# Mutations in a minibinder against an ankyrin repeat protein

The binder covers a largely helical surface on its target, an ankyrin repeat domain-containing protein from Bacteroidota. Two stretches of the target, distant in sequence, form this site, which mixes hydrophobic and charged side chains.

Target sequence: MKTSYPAKILLAWGEAISGNKKIREWLMENGYPELGIFVFALRNKDDAKKWLFENNFRHLAATISGAEGNKGAIEWLSKSDFDVLARVAGVGDGDEPAFKWLLANGHREMAMIGKKIEAVKDEIERDNNDVHKISQE

Starting minibinder, 79 residues: NEVVFSEAEDLLFLMAEYVLKFYEVAANPEENAEFAAESKELAEKDLKELKAYAARLRREGKLSPEAEAVYQEYMRKIQ

Modelled complex:
Amino acid sequence: MKTSYPAKILLAWGEAISGNKKIREWLMENGYPELGIFVFALRNKDDAKKWLFENNFRHLAATISGAEGNKGAIEWLSKSDFDVLARVAGVGDGDEPAFKWLLANGHREMAMIGKKIEAVKDEIERDNNDVHKISQE
Amino acid sequence: NEVVFSEAEDLLFLMAEYVLKFYEVAANPEENAEFAAESKELAEKDLKELKAYAARLRREGKLSPEAEAVYQEYMRKIQ
Repeated sequence: MKTSYPAKILLAWGEAISGNKKIREWLMENGYPELGIFVFALRNKDDAKKWLFENNFRHLAATISGAEGNKGAIEWLSKSDFDVLARVAGVGDGDEPAFKWLLANGHREMAMIGKKIEAVKDEIERDNNDVHKISQE
Repeated sequence: NEVVFSEAEDLLFLMAEYVLKFYEVAANPEENAEFAAESKELAEKDLKELKAYAARLRREGKLSPEAEAVYQEYMRKIQ
């Protein structure tokens, strides 16, 4: 299972994570459907999560789970030789040492990916916990 | 080396690097002209966000003189 992508693909993946629908569609149409589907899975689309598992991208699903606080997923990534994605998941869950580790080891695109995942996770948590939205009737 | 940047400062530099990389992709359409065209628009949008983040860090006192110097070097390359 490969976790290595060209730098420009990692740039595109980051923009898709941040909500760029054109770039998400570009990834889907240009040989990287797993990265486009990752965006839907990150936003809790169950069929997207299932697709990742069924198509040999369980390491990407585990990255999402790790970013959501599942320490077992991060441990699985580390034990399965996905050390970079384990740190990306950690960054998604707010782990500053993981961010510093990625930068120190030359994984700058992946460090940004982790920060963008964190931003999406925080957005979802804020929306779910917004008392003003809940109390609006 | 003695200079340790905060997470916020490291993120600023990473954002600046992303802007540069998107401009580099935009300048090299040989693999995919459609992606190159989109990369130019992304670079311009991300440049605005980069400047806004730098301004926010300055306002909050979170941009050290050392980090300002690094940021300005990135801005020179972008411009």

All structures and outcomes here are computed, and none has been tested experimentally. Each round mutates the current lead, the best binder so far, and only variants that improve on it are carried forward.

## Leu14 to Tyr

Following mutation of Leu14 to Tyr, predicted binding is greatly reduced. In the binder's first helix, leucine nestles among target Phe99, Leu103, Arg108, Ala111 and Met112. Tyrosine is probably too bulky for this pocket, although the variant cannot be placed reliably on the target.

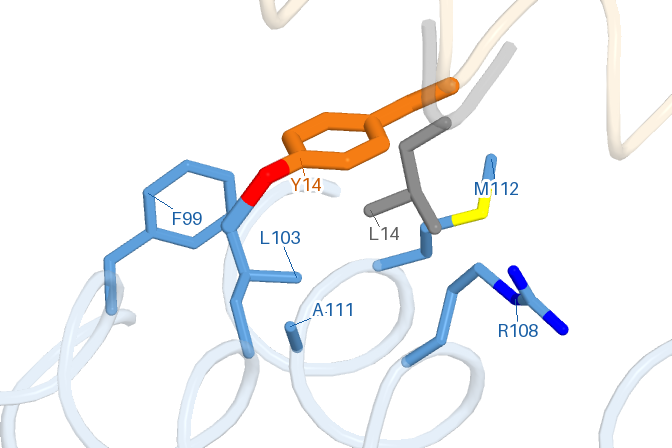
Leu14 (gray) to Tyr (orange), with target Phe99, Leu103, Arg108, Ala111 and Met112 in blue. Only one of the repeated predictions is pictured each time, with dashes for its possible hydrogen bonds; only those that persist from model to model count as bonds in the text.

## Leu11 to Glu and Val25 to Gly

With Leu11 changed to Glu and Val25 to Gly, the modelled interface binds far worse. Binder Leu11 originally rests against target Met112 and Lys115, while Val25 only grazes target Lys8 and Leu11. The variant's placement is uncertain. Charge beside methionine, helix destabilization by glycine, or both could be responsible.

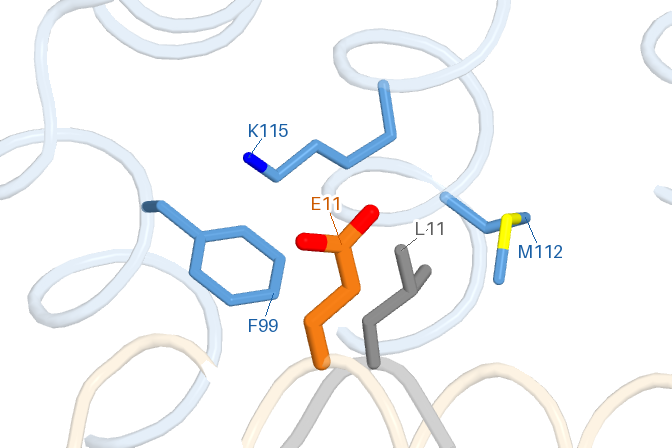
Leu11 to Glu, with target Phe99, Met112 and Lys115.

## Val25 to Tyr

The Val25 to Tyr variant should bind far more tightly than the current lead, and replaces it. Where valine scarcely reaches from the first helix, tyrosine lies against target Lys8 and hydrogen bonds to its backbone. The larger side chain appears to fill unused space.

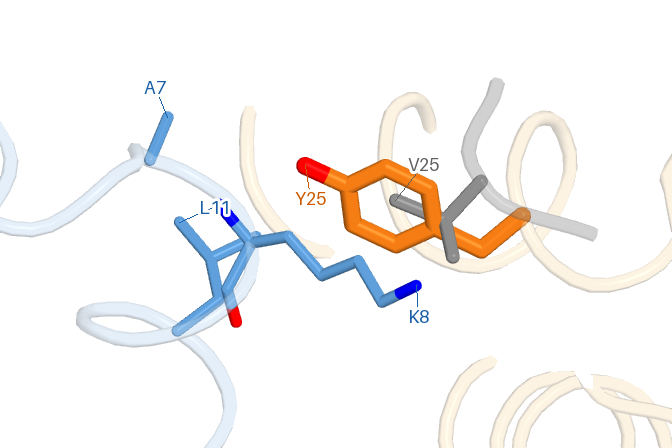
Val25 to Tyr, beside target Ala7, Lys8 and Leu11.

## Phe35 to Glu

After mutation of Phe35 to Glu, predicted binding falls sharply. This second-helix ring contacts target Lys8, Ala12, Ile23 and Trp26, whereas glutamate merely brushes Lys8, and some first-helix packing also disappears. A carboxylate seems ill suited to this mostly nonpolar patch.

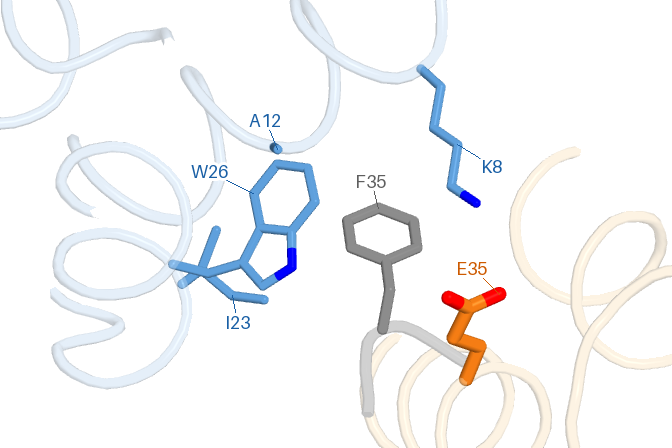
Phe35 to Glu, among target Lys8, Ala12, Ile23 and Trp26.

## Leu11 to Glu

For binder Leu11 to Glu alone, the modelled interface binds worse. Glutamate still meets target Met112 but loses Lys115, forming no salt bridge despite the opposite charges. The milder loss suggests that Gly25 contributed in the second round, although the current lead has since changed.

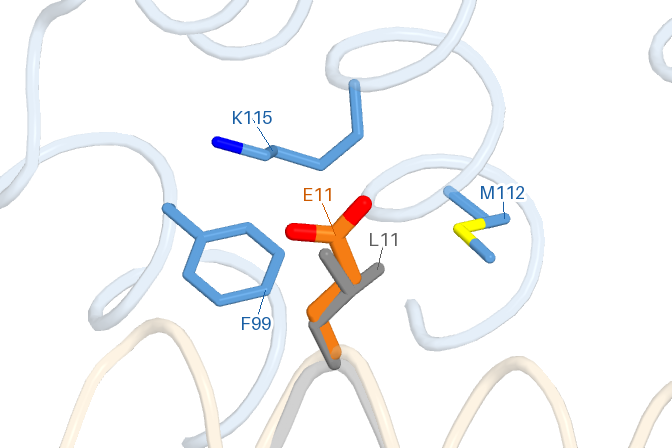
Leu11 to Glu, facing target Phe99, Met112 and Lys115.

## Asp10 to Leu

The Asp10 to Leu variant should bind less tightly than the current lead. From the first helix, aspartate touches target Phe99 and Leu103 and forms a salt bridge with Lys100. Leucine retains only Leu103, and binder Phe5 loses its backbone hydrogen bond to Lys100, suggesting that the charge pair steadies this region.

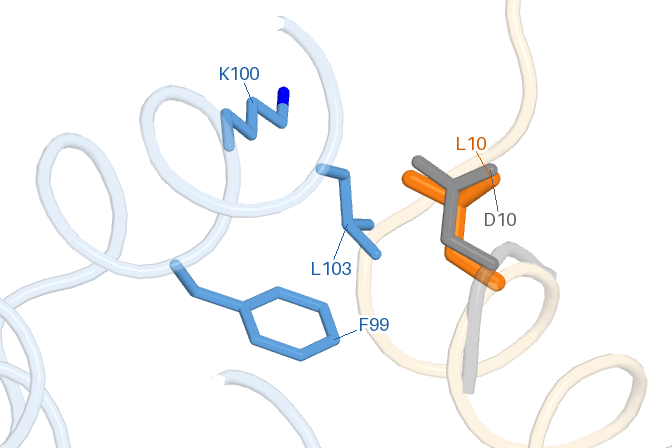
Asp10 to Leu, with target Phe99, Lys100 and Leu103.

## Tyr25 to Phe

Following mutation of Tyr25 to Phe, predicted binding is essentially unaltered, so tyrosine stays. Phenylalanine gives up the hydrogen bond but still leans on target Lys8, implying that the ring supplies most of the advantage over valine.

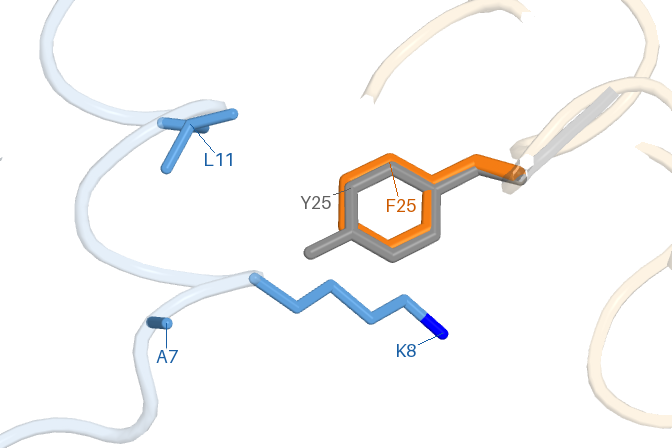
Tyr25 to Phe, beside target Ala7, Lys8 and Leu11.

## Asp10 to Trp

For Asp10 to Trp, the computed interface binds far worse. Tryptophan keeps contact with target Phe99 and Leu103, but the salt bridge and binder Phe5's hydrogen bond to target Lys100 vanish again. Binder Glu17 also stops packing against target Arg108. Hydrophobic bulk apparently cannot replace the small acid.

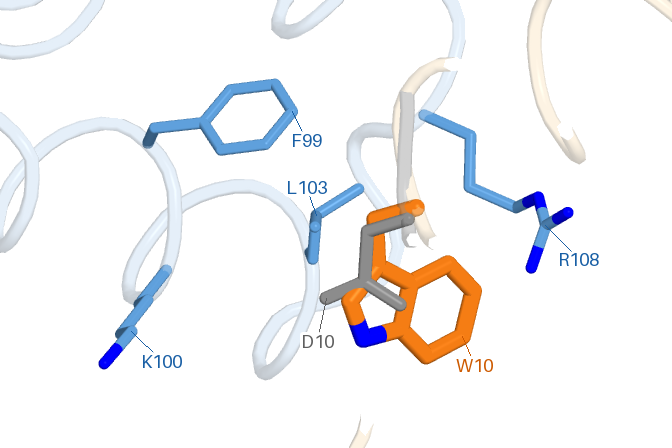
Asp10 to Trp, with target Phe99, Lys100, Leu103 and Arg108.

## Glu17 to Lys

The Glu17 to Lys variant is expected to bind much less tightly than the current lead. This first-helix glutamate forms a salt bridge with target Arg108. Reversing its charge probably turns attraction into repulsion, though no dependable bound arrangement emerges.

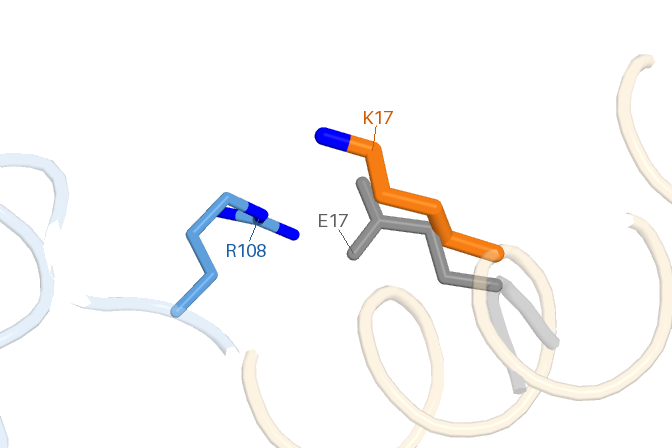
Glu17 to Lys, overlaid on the earlier design's pose beside target Arg108.

## Leu42 to Ile

Following mutation of Leu42 to Ile, predicted binding is enhanced, and the variant becomes the current lead. Both isomers contact target Glu15 and Ile23 from the second helix, but binder Glu38 gains a hydrogen bond to target Asn20. The different branching may subtly adjust how the helix sits.

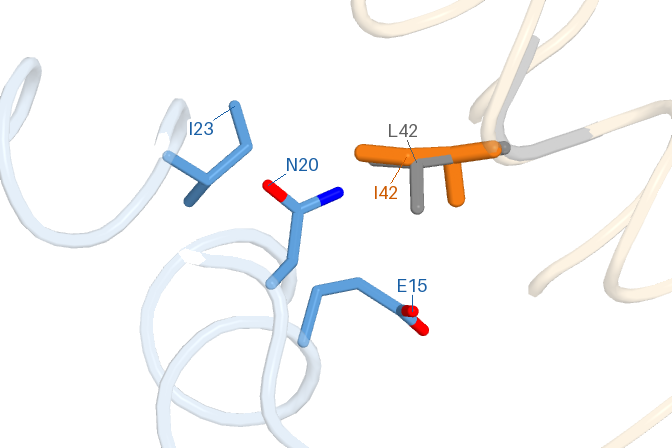
Leu42 to Ile, with target Glu15, Asn20 and Ile23.

## Ile42 to Thr

For Ile42 to Thr, the modelled interface binds about the same, and isoleucine remains. Threonine keeps target Glu15 and trades Ile23 for a hydrogen bond to Asn20. Elsewhere, binder Glu31 gains packing with target Lys8, while binder Asn32 and Phe35 lose some. These changes plausibly offset one another.

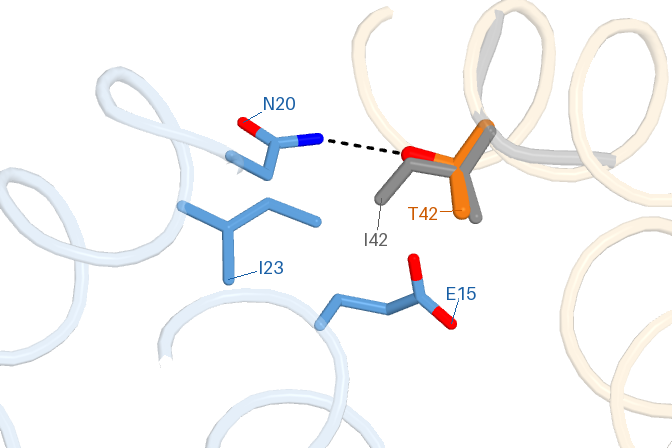
Ile42 to Thr, near target Glu15, Asn20 and Ile23.

## Glu7 to Gln

The Glu7 to Gln variant should bind about as well as the current lead. Early in the first helix, glutamate pairs with target Lys115 but lies near the acidic Glu96 and Glu118. Glutamine hydrogen bonds to Glu96 and Lys115, so relief from repulsion may balance the lost salt bridge.

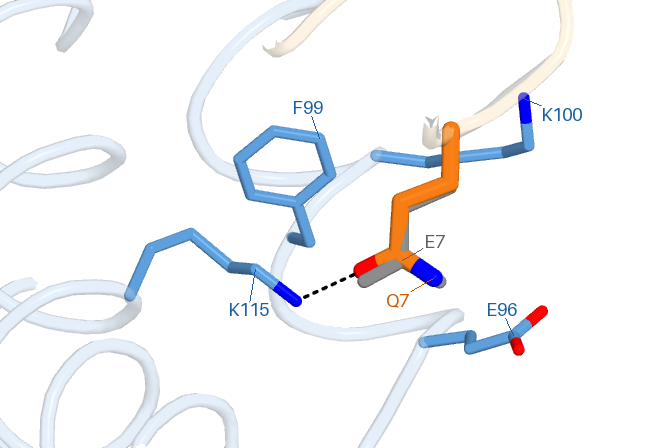
Glu7 to Gln, with target Glu96, Phe99, Lys100 and Lys115.

## Phe35 to Tyr

After mutation of Phe35 to Tyr, computed binding is practically unchanged. The ring preserves its contacts with target Lys8, Ala12, Ile23 and Trp26, and an added hydrogen bond to the Lys8 backbone brings no evident benefit. Given the glutamate result, aromatic packing seems to matter most.

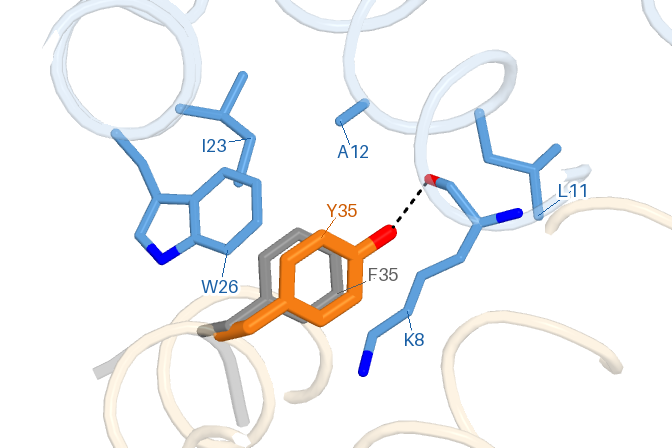
Phe35 to Tyr, among target Lys8, Leu11, Ala12, Ile23 and Trp26.

## Phe22 to His

For Phe22 to His, the modelled interface binds far worse. Both rings reach from the first helix to target Leu11 and Glu15, and histidine even hydrogen bonds to Glu15. The contacts do not explain the loss, though burying a more polar ring may be costly.

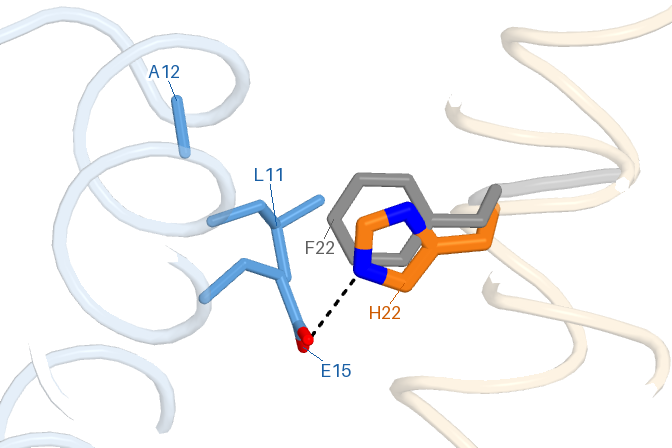
Phe22 to His, facing target Leu11, Ala12 and Glu15.

## Glu7 to Tyr and Glu38 to Asn

The variant combining Glu7 to Tyr and Glu38 to Asn should bind less tightly than the current lead. Tyrosine replaces the salt bridge to target Lys115 with packing and a hydrogen bond. In the second helix, the shorter asparagine keeps target Ile23 but loses Asn20 and Lys22. These losses may outweigh gains elsewhere, including a salt bridge from binder Glu41 to target Lys22, but neither mutation is tested alone.

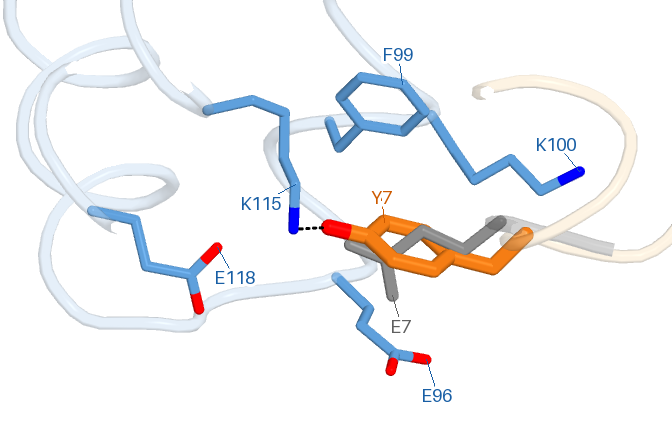
Glu7 to Tyr, with target Glu96, Phe99, Lys100, Lys115 and Glu118.

## Glu7 to Val and Glu38 to Ile

Following mutation of Glu7 to Val and Glu38 to Ile, predicted binding is enhanced, and both enter the current lead. Valine sits against target Glu96 and Phe99, shedding both the repulsion and the salt bridge. Isoleucine loses the bond to target Asn20 but reaches Trp26 as well as Lys22 and Ile23. Nonpolar packing at either position could explain the gain. The Glu41 salt bridge appears too, but the previous round suggests it is insufficient alone.

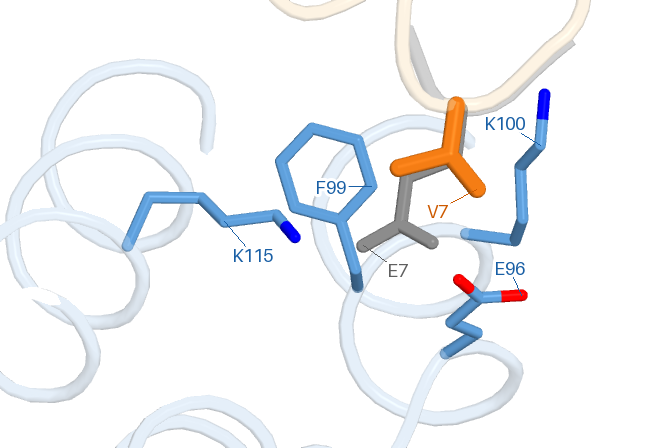
Glu7 to Val, with target Glu96, Phe99, Lys100 and Lys115.

## Asn32 to Asp

For Asn32 to Asp, the computed interface binds much as before, and asparagine stays. This binder loop residue stops packing against target Trp26 but keeps its hydrogen bond there, which may explain why the charge is tolerated.

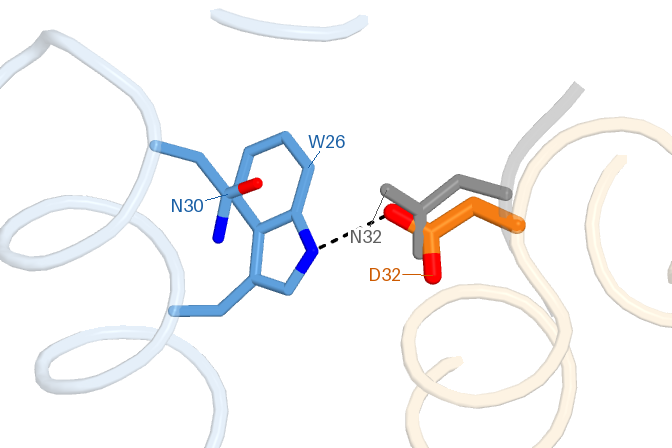
Asn32 to Asp, beside target Trp26 and Asn30.

## The design with Val7, Tyr25, Ile38 and Ile42

The best design overall carries Glu7 to Val, Val25 to Tyr, Glu38 to Ile and Leu42 to Ile, and is predicted to bind far better than the start.

Final sequence: NEVVFSVAEDLLFLMAEYVLKFYEYAANPEENAEFAAISKEIAEKDLKELKAYAARLRREGKLSPEAEAVYQEYMRKIQ

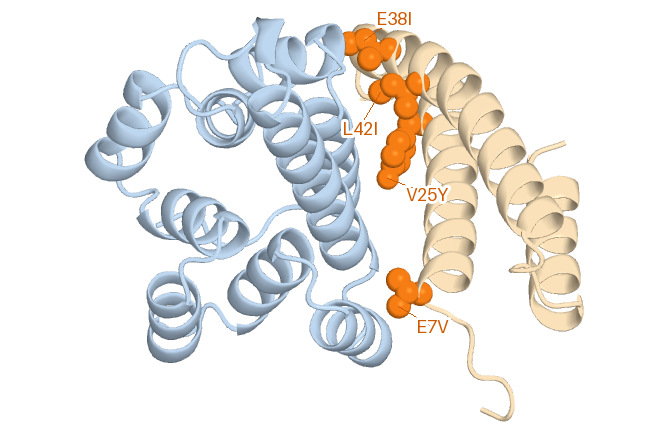
The final complex, with the target pale blue, the binder pale orange and the mutated side chains as orange spheres.

The predictions favor a hydrophobic binder face supported by acids. Leucines at binder positions 11 and 14 cover the region around target Met112, Phe22 covers target Leu11, and either Phe or Tyr serves at positions 25 and 35, near target Lys8. Binder Asp10 and Glu17 are best kept to pair with target Lys100 and Arg108. The predictions also prefer Ile or Thr at binder position 42, and Val7 together with Ile38.

They disfavor glutamate at binder positions 11 and 35, tyrosine at 14, histidine at 22, hydrophobic replacements for Asp10 and charge reversal at 17. An extra hydrogen bond does not by itself ensure tighter predicted binding.